# Shaping a nanobody against an ArsR/SmtB family transcription factor

The target, an ArsR/SmtB family transcription factor from Micrococcaceae (possibly a single domain of it): MVSPIRIVQTWPQEVDMALSAFGNPARLEVLCFLHDHGPSYFGNILEGVGSSPSSLARTLKFLEQDLGVITGDVPLGERKGRAPRYSLNEDKVRKAINGLRTRLLD

The starting binder, a 115-residue nanobody: QVQLQESGGGLVQPGGSLRLSCAASGSLPSDSFMGWYRQPPGKQREWVATIDDEGTELYADSVKGRFAISRDNAKNTVYLQMNDLKPEDTAVYYCNAFDDFGESWGQGTQVTVSS

Residues are numbered sequentially along each chain, without an antibody numbering scheme. The target site spans helical residues (F42, L46, P53, S54, S55, A57, R58, K61, Q65), the strand residue Y86 and loop residues (S52, L76, R79, K80, P84). All structures and binding outcomes here are computed predictions, and none comes from an assay.

Each step makes swaps in the reference, the best binder so far, and they carry forward only when the variant replaces it. The first reference is the starting nanobody, which cannot be placed reliably on the target.

## CDR2 and its neighbouring loops

Step 1 tests D52→G with T56→L in CDR2, and predicted binding is weaker than the reference's. Neither binder has a dependable placement, so contacts cannot explain the loss.

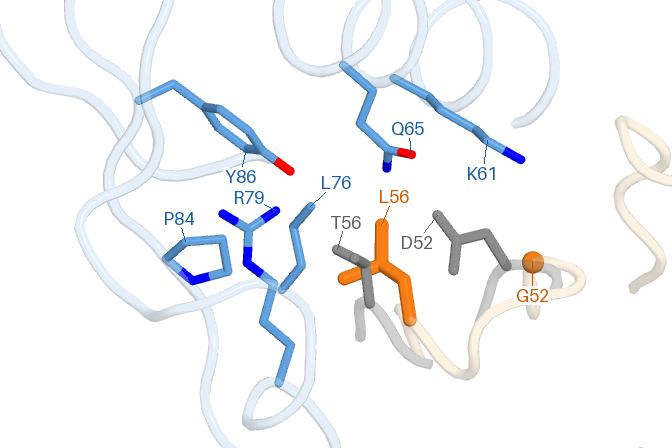
D52→G and T56→L near target K61, Q65 and R79, with old side chains gray, new ones orange and target residues blue. These views use one predicted model apiece and draw its polar contacts as dashes; the description keeps to bonds found in a majority of the models.

In step 2, F33→Y in CDR1 with D53→G in CDR2 is predicted to reduce affinity. The pair adds a hydroxyl and removes a charge, but the binder's position stays uncertain.

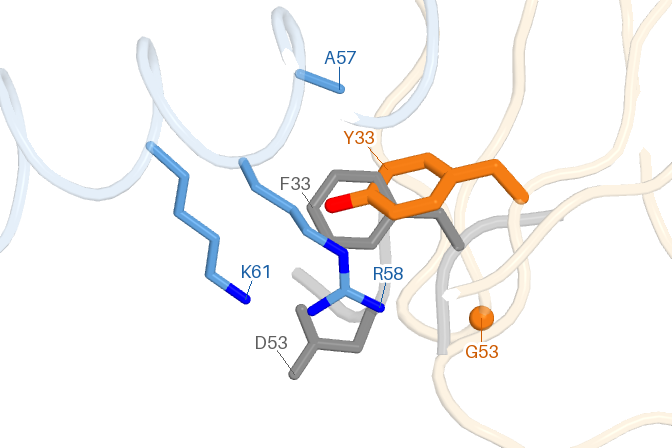
F33→Y and D53→G with target A57, R58 and K61.

Incorporating F33→L and L58→T in step 3 lowers expected affinity. Both shrink hydrophobic side chains, though no trustworthy contacts link that to the result.

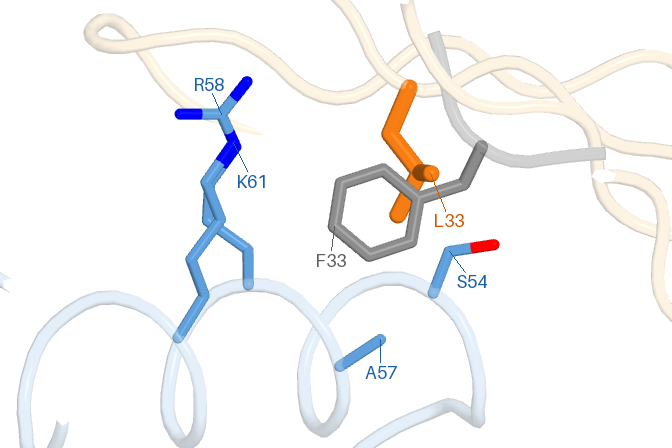
F33→L with target S54, A57, R58 and K61.

Step 4 assesses D31→E with G55→A, and modelled binding is on par with the reference. Each swap adds just one carbon, the placement remains unresolved, and the reference stays.

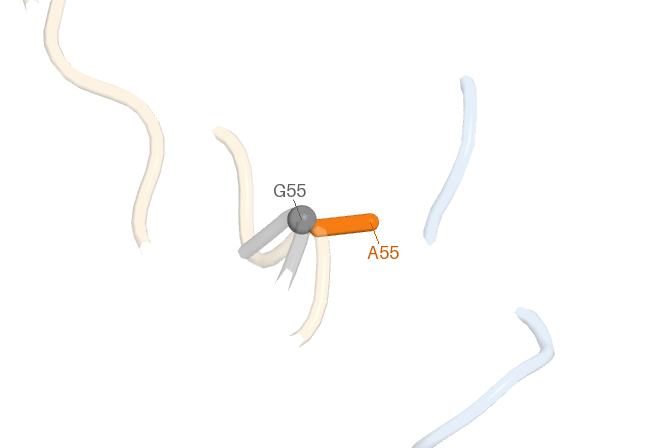
G55→A, with no target residue close enough to draw.

In step 5, D52→E with G55→S is predicted to weaken binding. The binder keeps an acid at 52 and still finds no settled position.

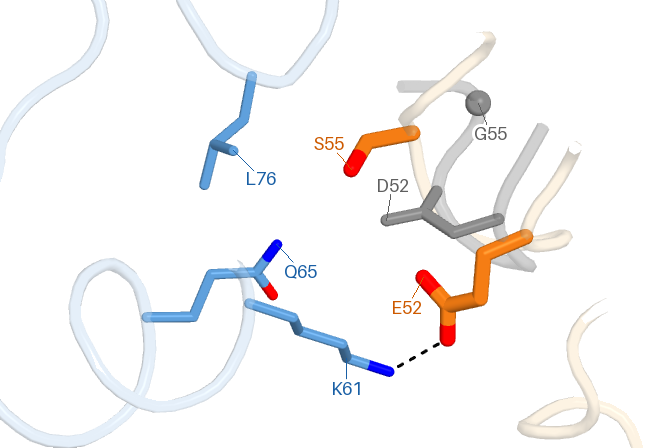
D52→E and G55→S with target K61, Q65 and L76.

Introducing G55→R and T56→S in step 6 reduces computed affinity. Losing a glycine can strain a turn, but there is no reliable complex in which to check this.

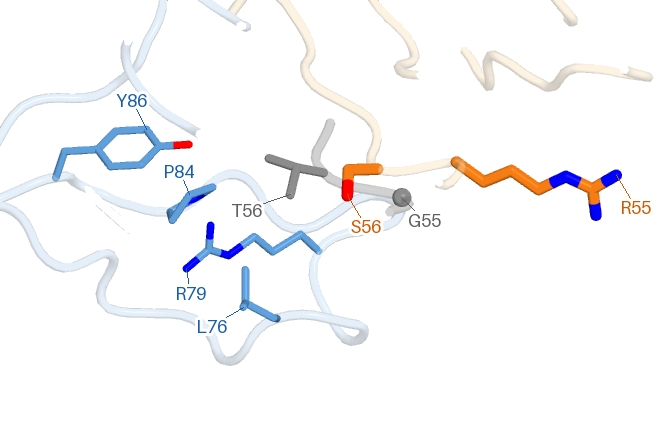
G55→R and T56→S with target L76, R79, P84 and Y86.

Step 7 combines E57→R in CDR2 with E103→Q in CDR3, and predicted binding is weaker. A more positive binder may suit this basic site poorly, although the uncertain placement makes that a guess.

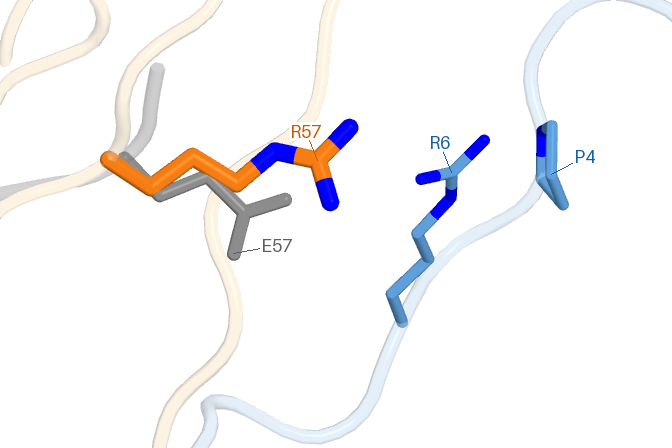
E57→R with target P4 and R6, the old binder laid onto the new pose.

In step 8, D53→S with L58→I is expected to reduce affinity. An acid goes and a hydrophobic side chain branches differently, with no dependable contacts to interpret.

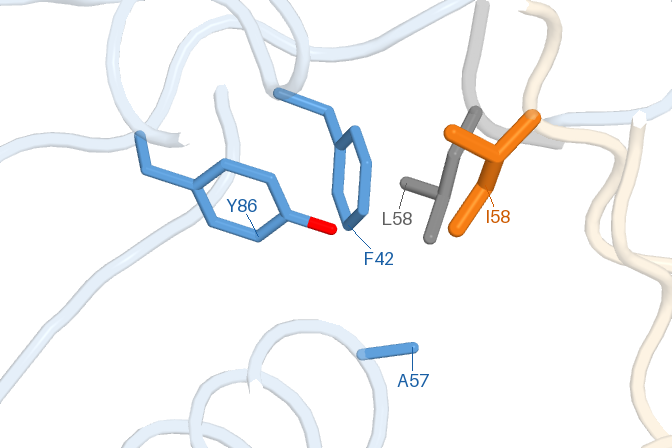
L58→I with target F42, A57 and Y86.

Incorporating T56→L and F98→L in step 9 lowers predicted affinity. Leucine at 56 also featured in step 1, but it has a partner swap both times and cannot be blamed alone.

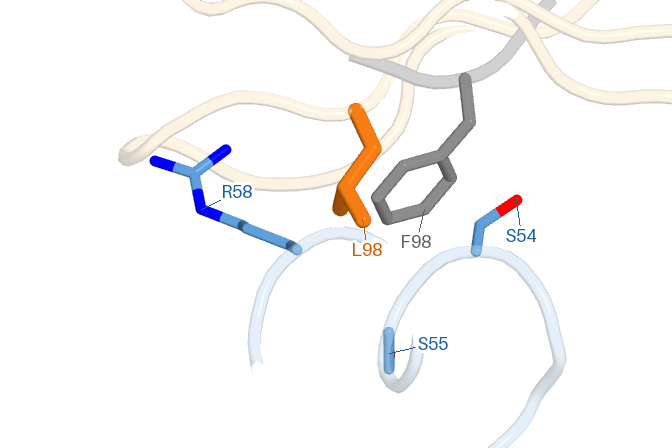
F98→L with target S54, S55 and R58.

Step 10 examines E54→D with E57→T, and modelled binding is weaker. One CDR2 acid is shortened and another removed, while the binding mode remains undefined.

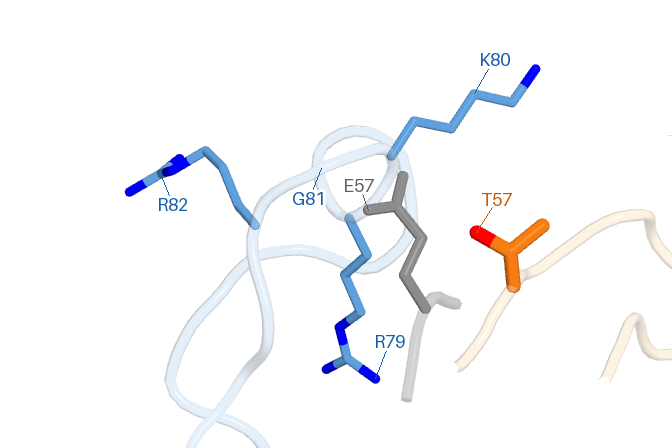
E57→T with target R79, K80, G81 and R82.

## The helical face around target A57

In step 11, T50→I with D52→L is predicted to enhance affinity, and this variant becomes the reference. The binder now has a credible placement, with I50 resting against target P53 and A57, and L52 against target K61.

Proline, alanine and the hydrocarbon stem of lysine all offer nonpolar surface. Covering it with hydrophobic side chains probably costs less than stripping water from threonine and aspartate, though the two swaps share the credit.

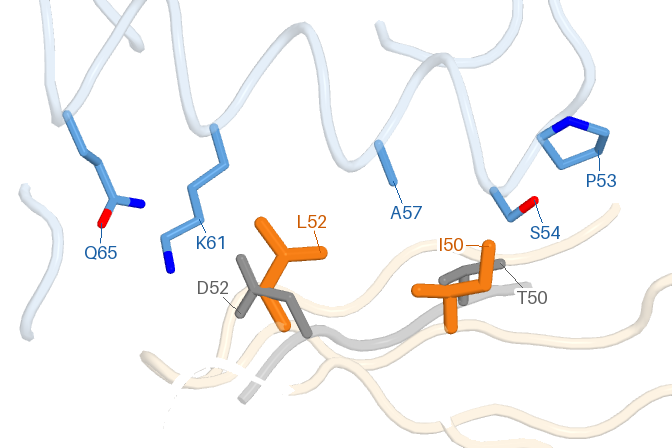
T50→I and D52→L with target P53, S54, A57, K61 and Q65.

Adding F33→Y and D100→T in step 12 reduces expected affinity. In the reference, F33 lies against target A57, R58 and K61, while D100 grazes target R58. The variant can no longer be placed reliably, perhaps because the hydroxyl fits poorly or because a useful negative charge is gone.

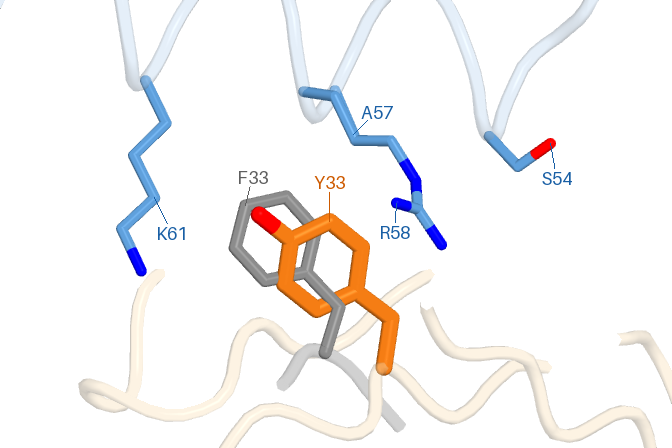
F33→Y with target S54, A57, R58 and K61.

Step 13 tests I50→S with L58→Q, and predicted binding is far weaker. Binder I50 had covered target P53 and A57, and L58 had covered target F42 and A57. With both made polar, the placement becomes unreliable, suggesting that this patch needs hydrophobic partners.

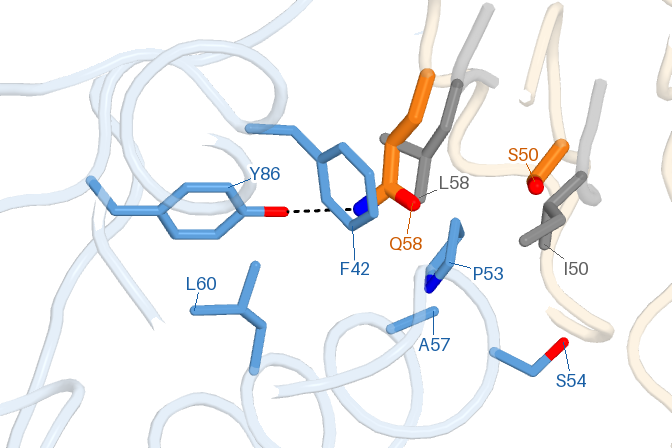
I50→S and L58→Q with target F42, P53, A57 and Y86.

## The target's aromatic patch and its rim

In step 14, L58→F with F98→A is predicted to enhance affinity greatly, giving a new reference. Binder F58 keeps leucine's contacts with target F42 and A57 and also reaches target Y86, plausibly because a broad ring fits well among aromatic neighbours.

In CDR3, F98 had leaned on target S54, whereas A98 only brushes target R58. Removing that bulk may help the binder settle, but this step cannot separate the two effects.

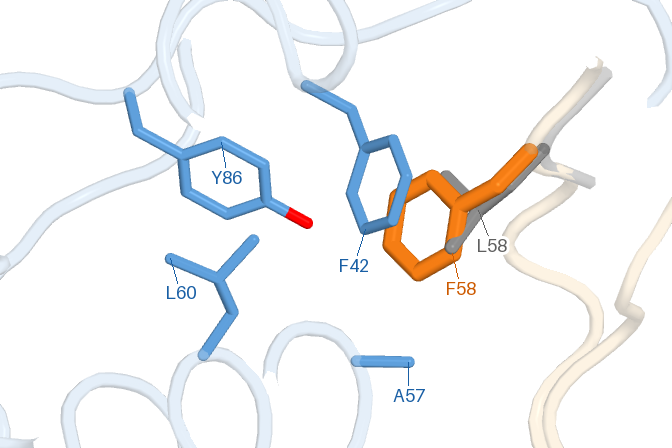
L58→F with target F42, A57, L60 and Y86.

Incorporating F33→V and T56→R in step 15 lowers computed affinity. Binder V33 touches target S54 and R58, giving up the ring's contacts with target A57 and K61. Binder T56 had hydrogen-bonded to target R79 and nestled against it and P84.

The arginine instead lies along target K61 and Q65, forming a salt bridge with E64 and a hydrogen bond to Q65. However, it sits near the like charge of target R79, and binder E54 loses its hold on Q65. These costs may outweigh the new bonds.

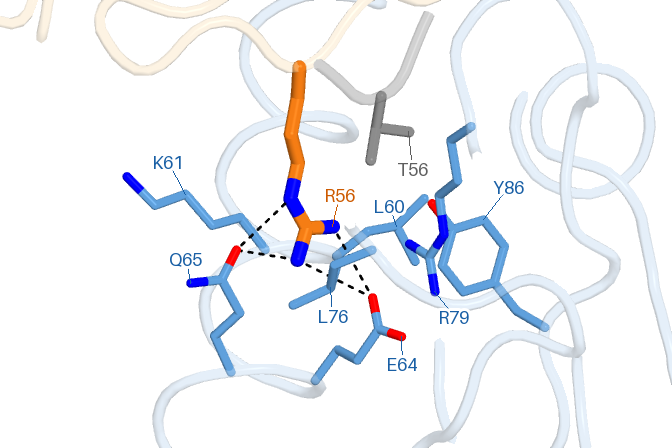
T56→R with target K61, E64, Q65 and R79.

Step 16 pairs D31→E with F58→L, and modelled binding is far weaker. Binder residue 31 merely trades a glancing contact with target K61 for one with R58. Leucine at 58 retains target F42 but loses A57 and Y86, the likelier cause, even though binder E103 gains a hydrogen bond to target S54.

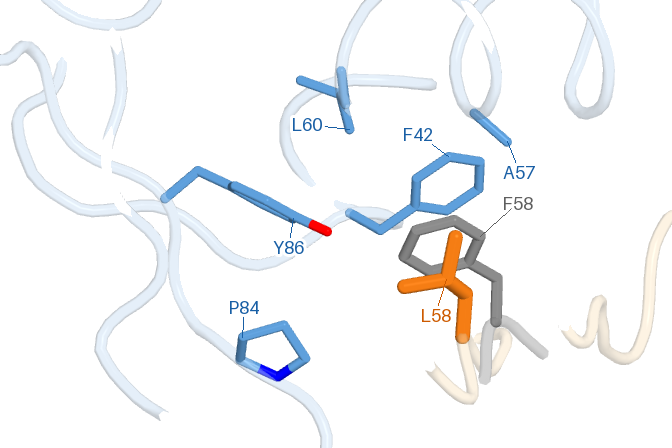
F58→L with target F42, A57, P84 and Y86.

In step 17, F58→N with D99→E is predicted to reduce affinity sharply. Either acid at 99 only skims target R58, while the small, polar N58 keeps just target F42. Binder E54 gains a salt bridge to target R79 but leaves Q65, and T56 loses its hydrogen bond to R79. The new bridge apparently cannot replace the ring.

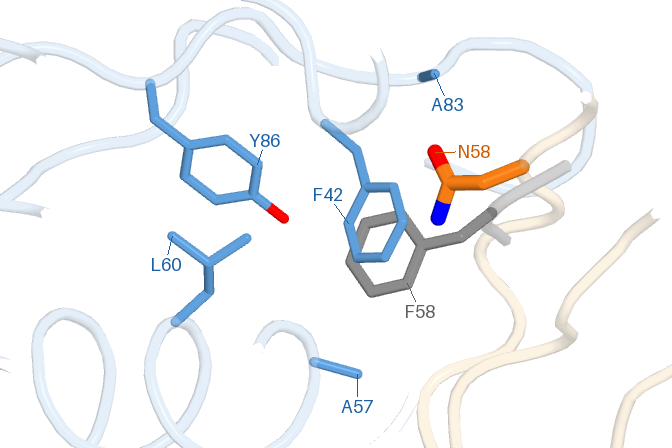
F58→N with target F42, A57 and Y86.

Introducing E57→R and F58→L in step 18 greatly lowers expected affinity. Binder E57 had touched target K80 and hydrogen-bonded to the backbone of G81. Arginine makes a backbone-to-backbone hydrogen bond with target R79 but brings positive charge close to K80.

Binder L58 again keeps only target F42. Large losses with different partner swaps point to the phenylalanine's importance, although no step changes it alone.

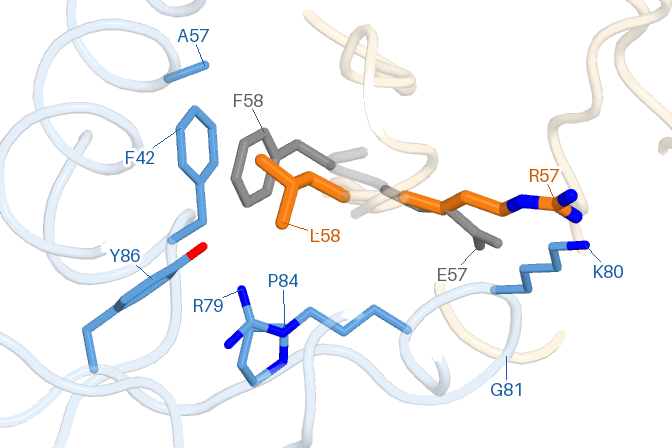
E57→R and F58→L with target F42, A57, R79, K80 and Y86.

Step 19 assesses F33→P with E57→A, and predicted binding is stronger, so both swaps are kept. Binder P33 holds on to target A57 and R58 while releasing K61. The binder's new A57 gives up glutamate's contacts with target K80 and G81 and bonds backbone to backbone with target R79, without arginine's added charge.

Framework residue Y37 now meets target P53 and hydrogen-bonds to S54, although binder T56 loses its hydrogen bond to target R79. An unfavorable approach of binder D61 to target E47 also disappears. The gain may come from a reseated binder. Size alone is unlikely to explain it, since leucine and valine at 33 appeared in weaker variants.

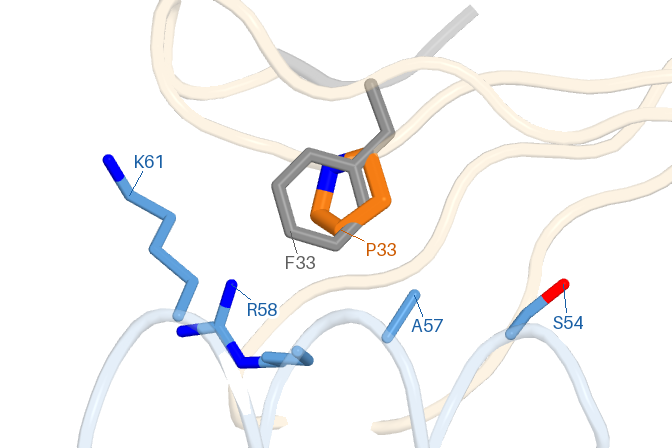
F33→P with target S54, A57, R58 and K61.

## What this target wants from a binder

The overall best design comes from step 19 and carries F33→P, T50→I, D52→L, E57→A, L58→F and F98→A. It has a confidently modelled interface and is predicted to bind far better than the start.

Its sequence: QVQLQESGGGLVQPGGSLRLSCAASGSLPSDSPMGWYRQPPGKQREWVAIILDEGTAFYADSVKGRFAISRDNAKNTVYLQMNDLKPEDTAVYYCNAADDFGESWGQGTQVTVSS

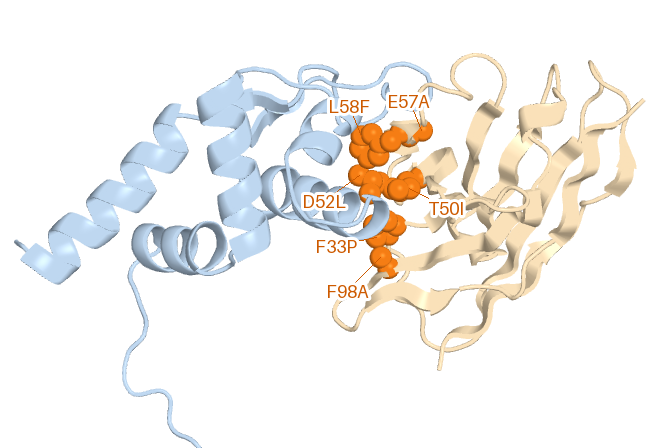
The whole final complex, with the target pale blue, the binder pale orange and side chains that differ from the start as orange spheres.

The predictions favor a hydrophobic center. Its best-supported feature is phenylalanine at binder position 58, spanning target F42, A57 and Y86. Binder I50 covers target P53, L52 covers target A57 and K61, and framework W47 lies against target F42, L46 and P53. Compact residues accompany the gains: proline at 33 against the target helix, alanine at 57 beside the R79 loop, and alanine at 98 by target S54.

Around that center, the modelled interface favors acids and hydrogen-bonding side chains. Binder D53 and D100 form salt bridges with target K61 and R58, respectively. Binder E54 bonds to target Q65, Y37 and N96 to target S54, and E103 to target S52, while T56 rests on target R79.

The predictions argue against polar residues at binder positions 50 and 58, losing the ring at 58, tyrosine at 33, and arginine at 56 or 57 near the target's basic loop. Because every swap comes paired, these preferences are inferred from combinations.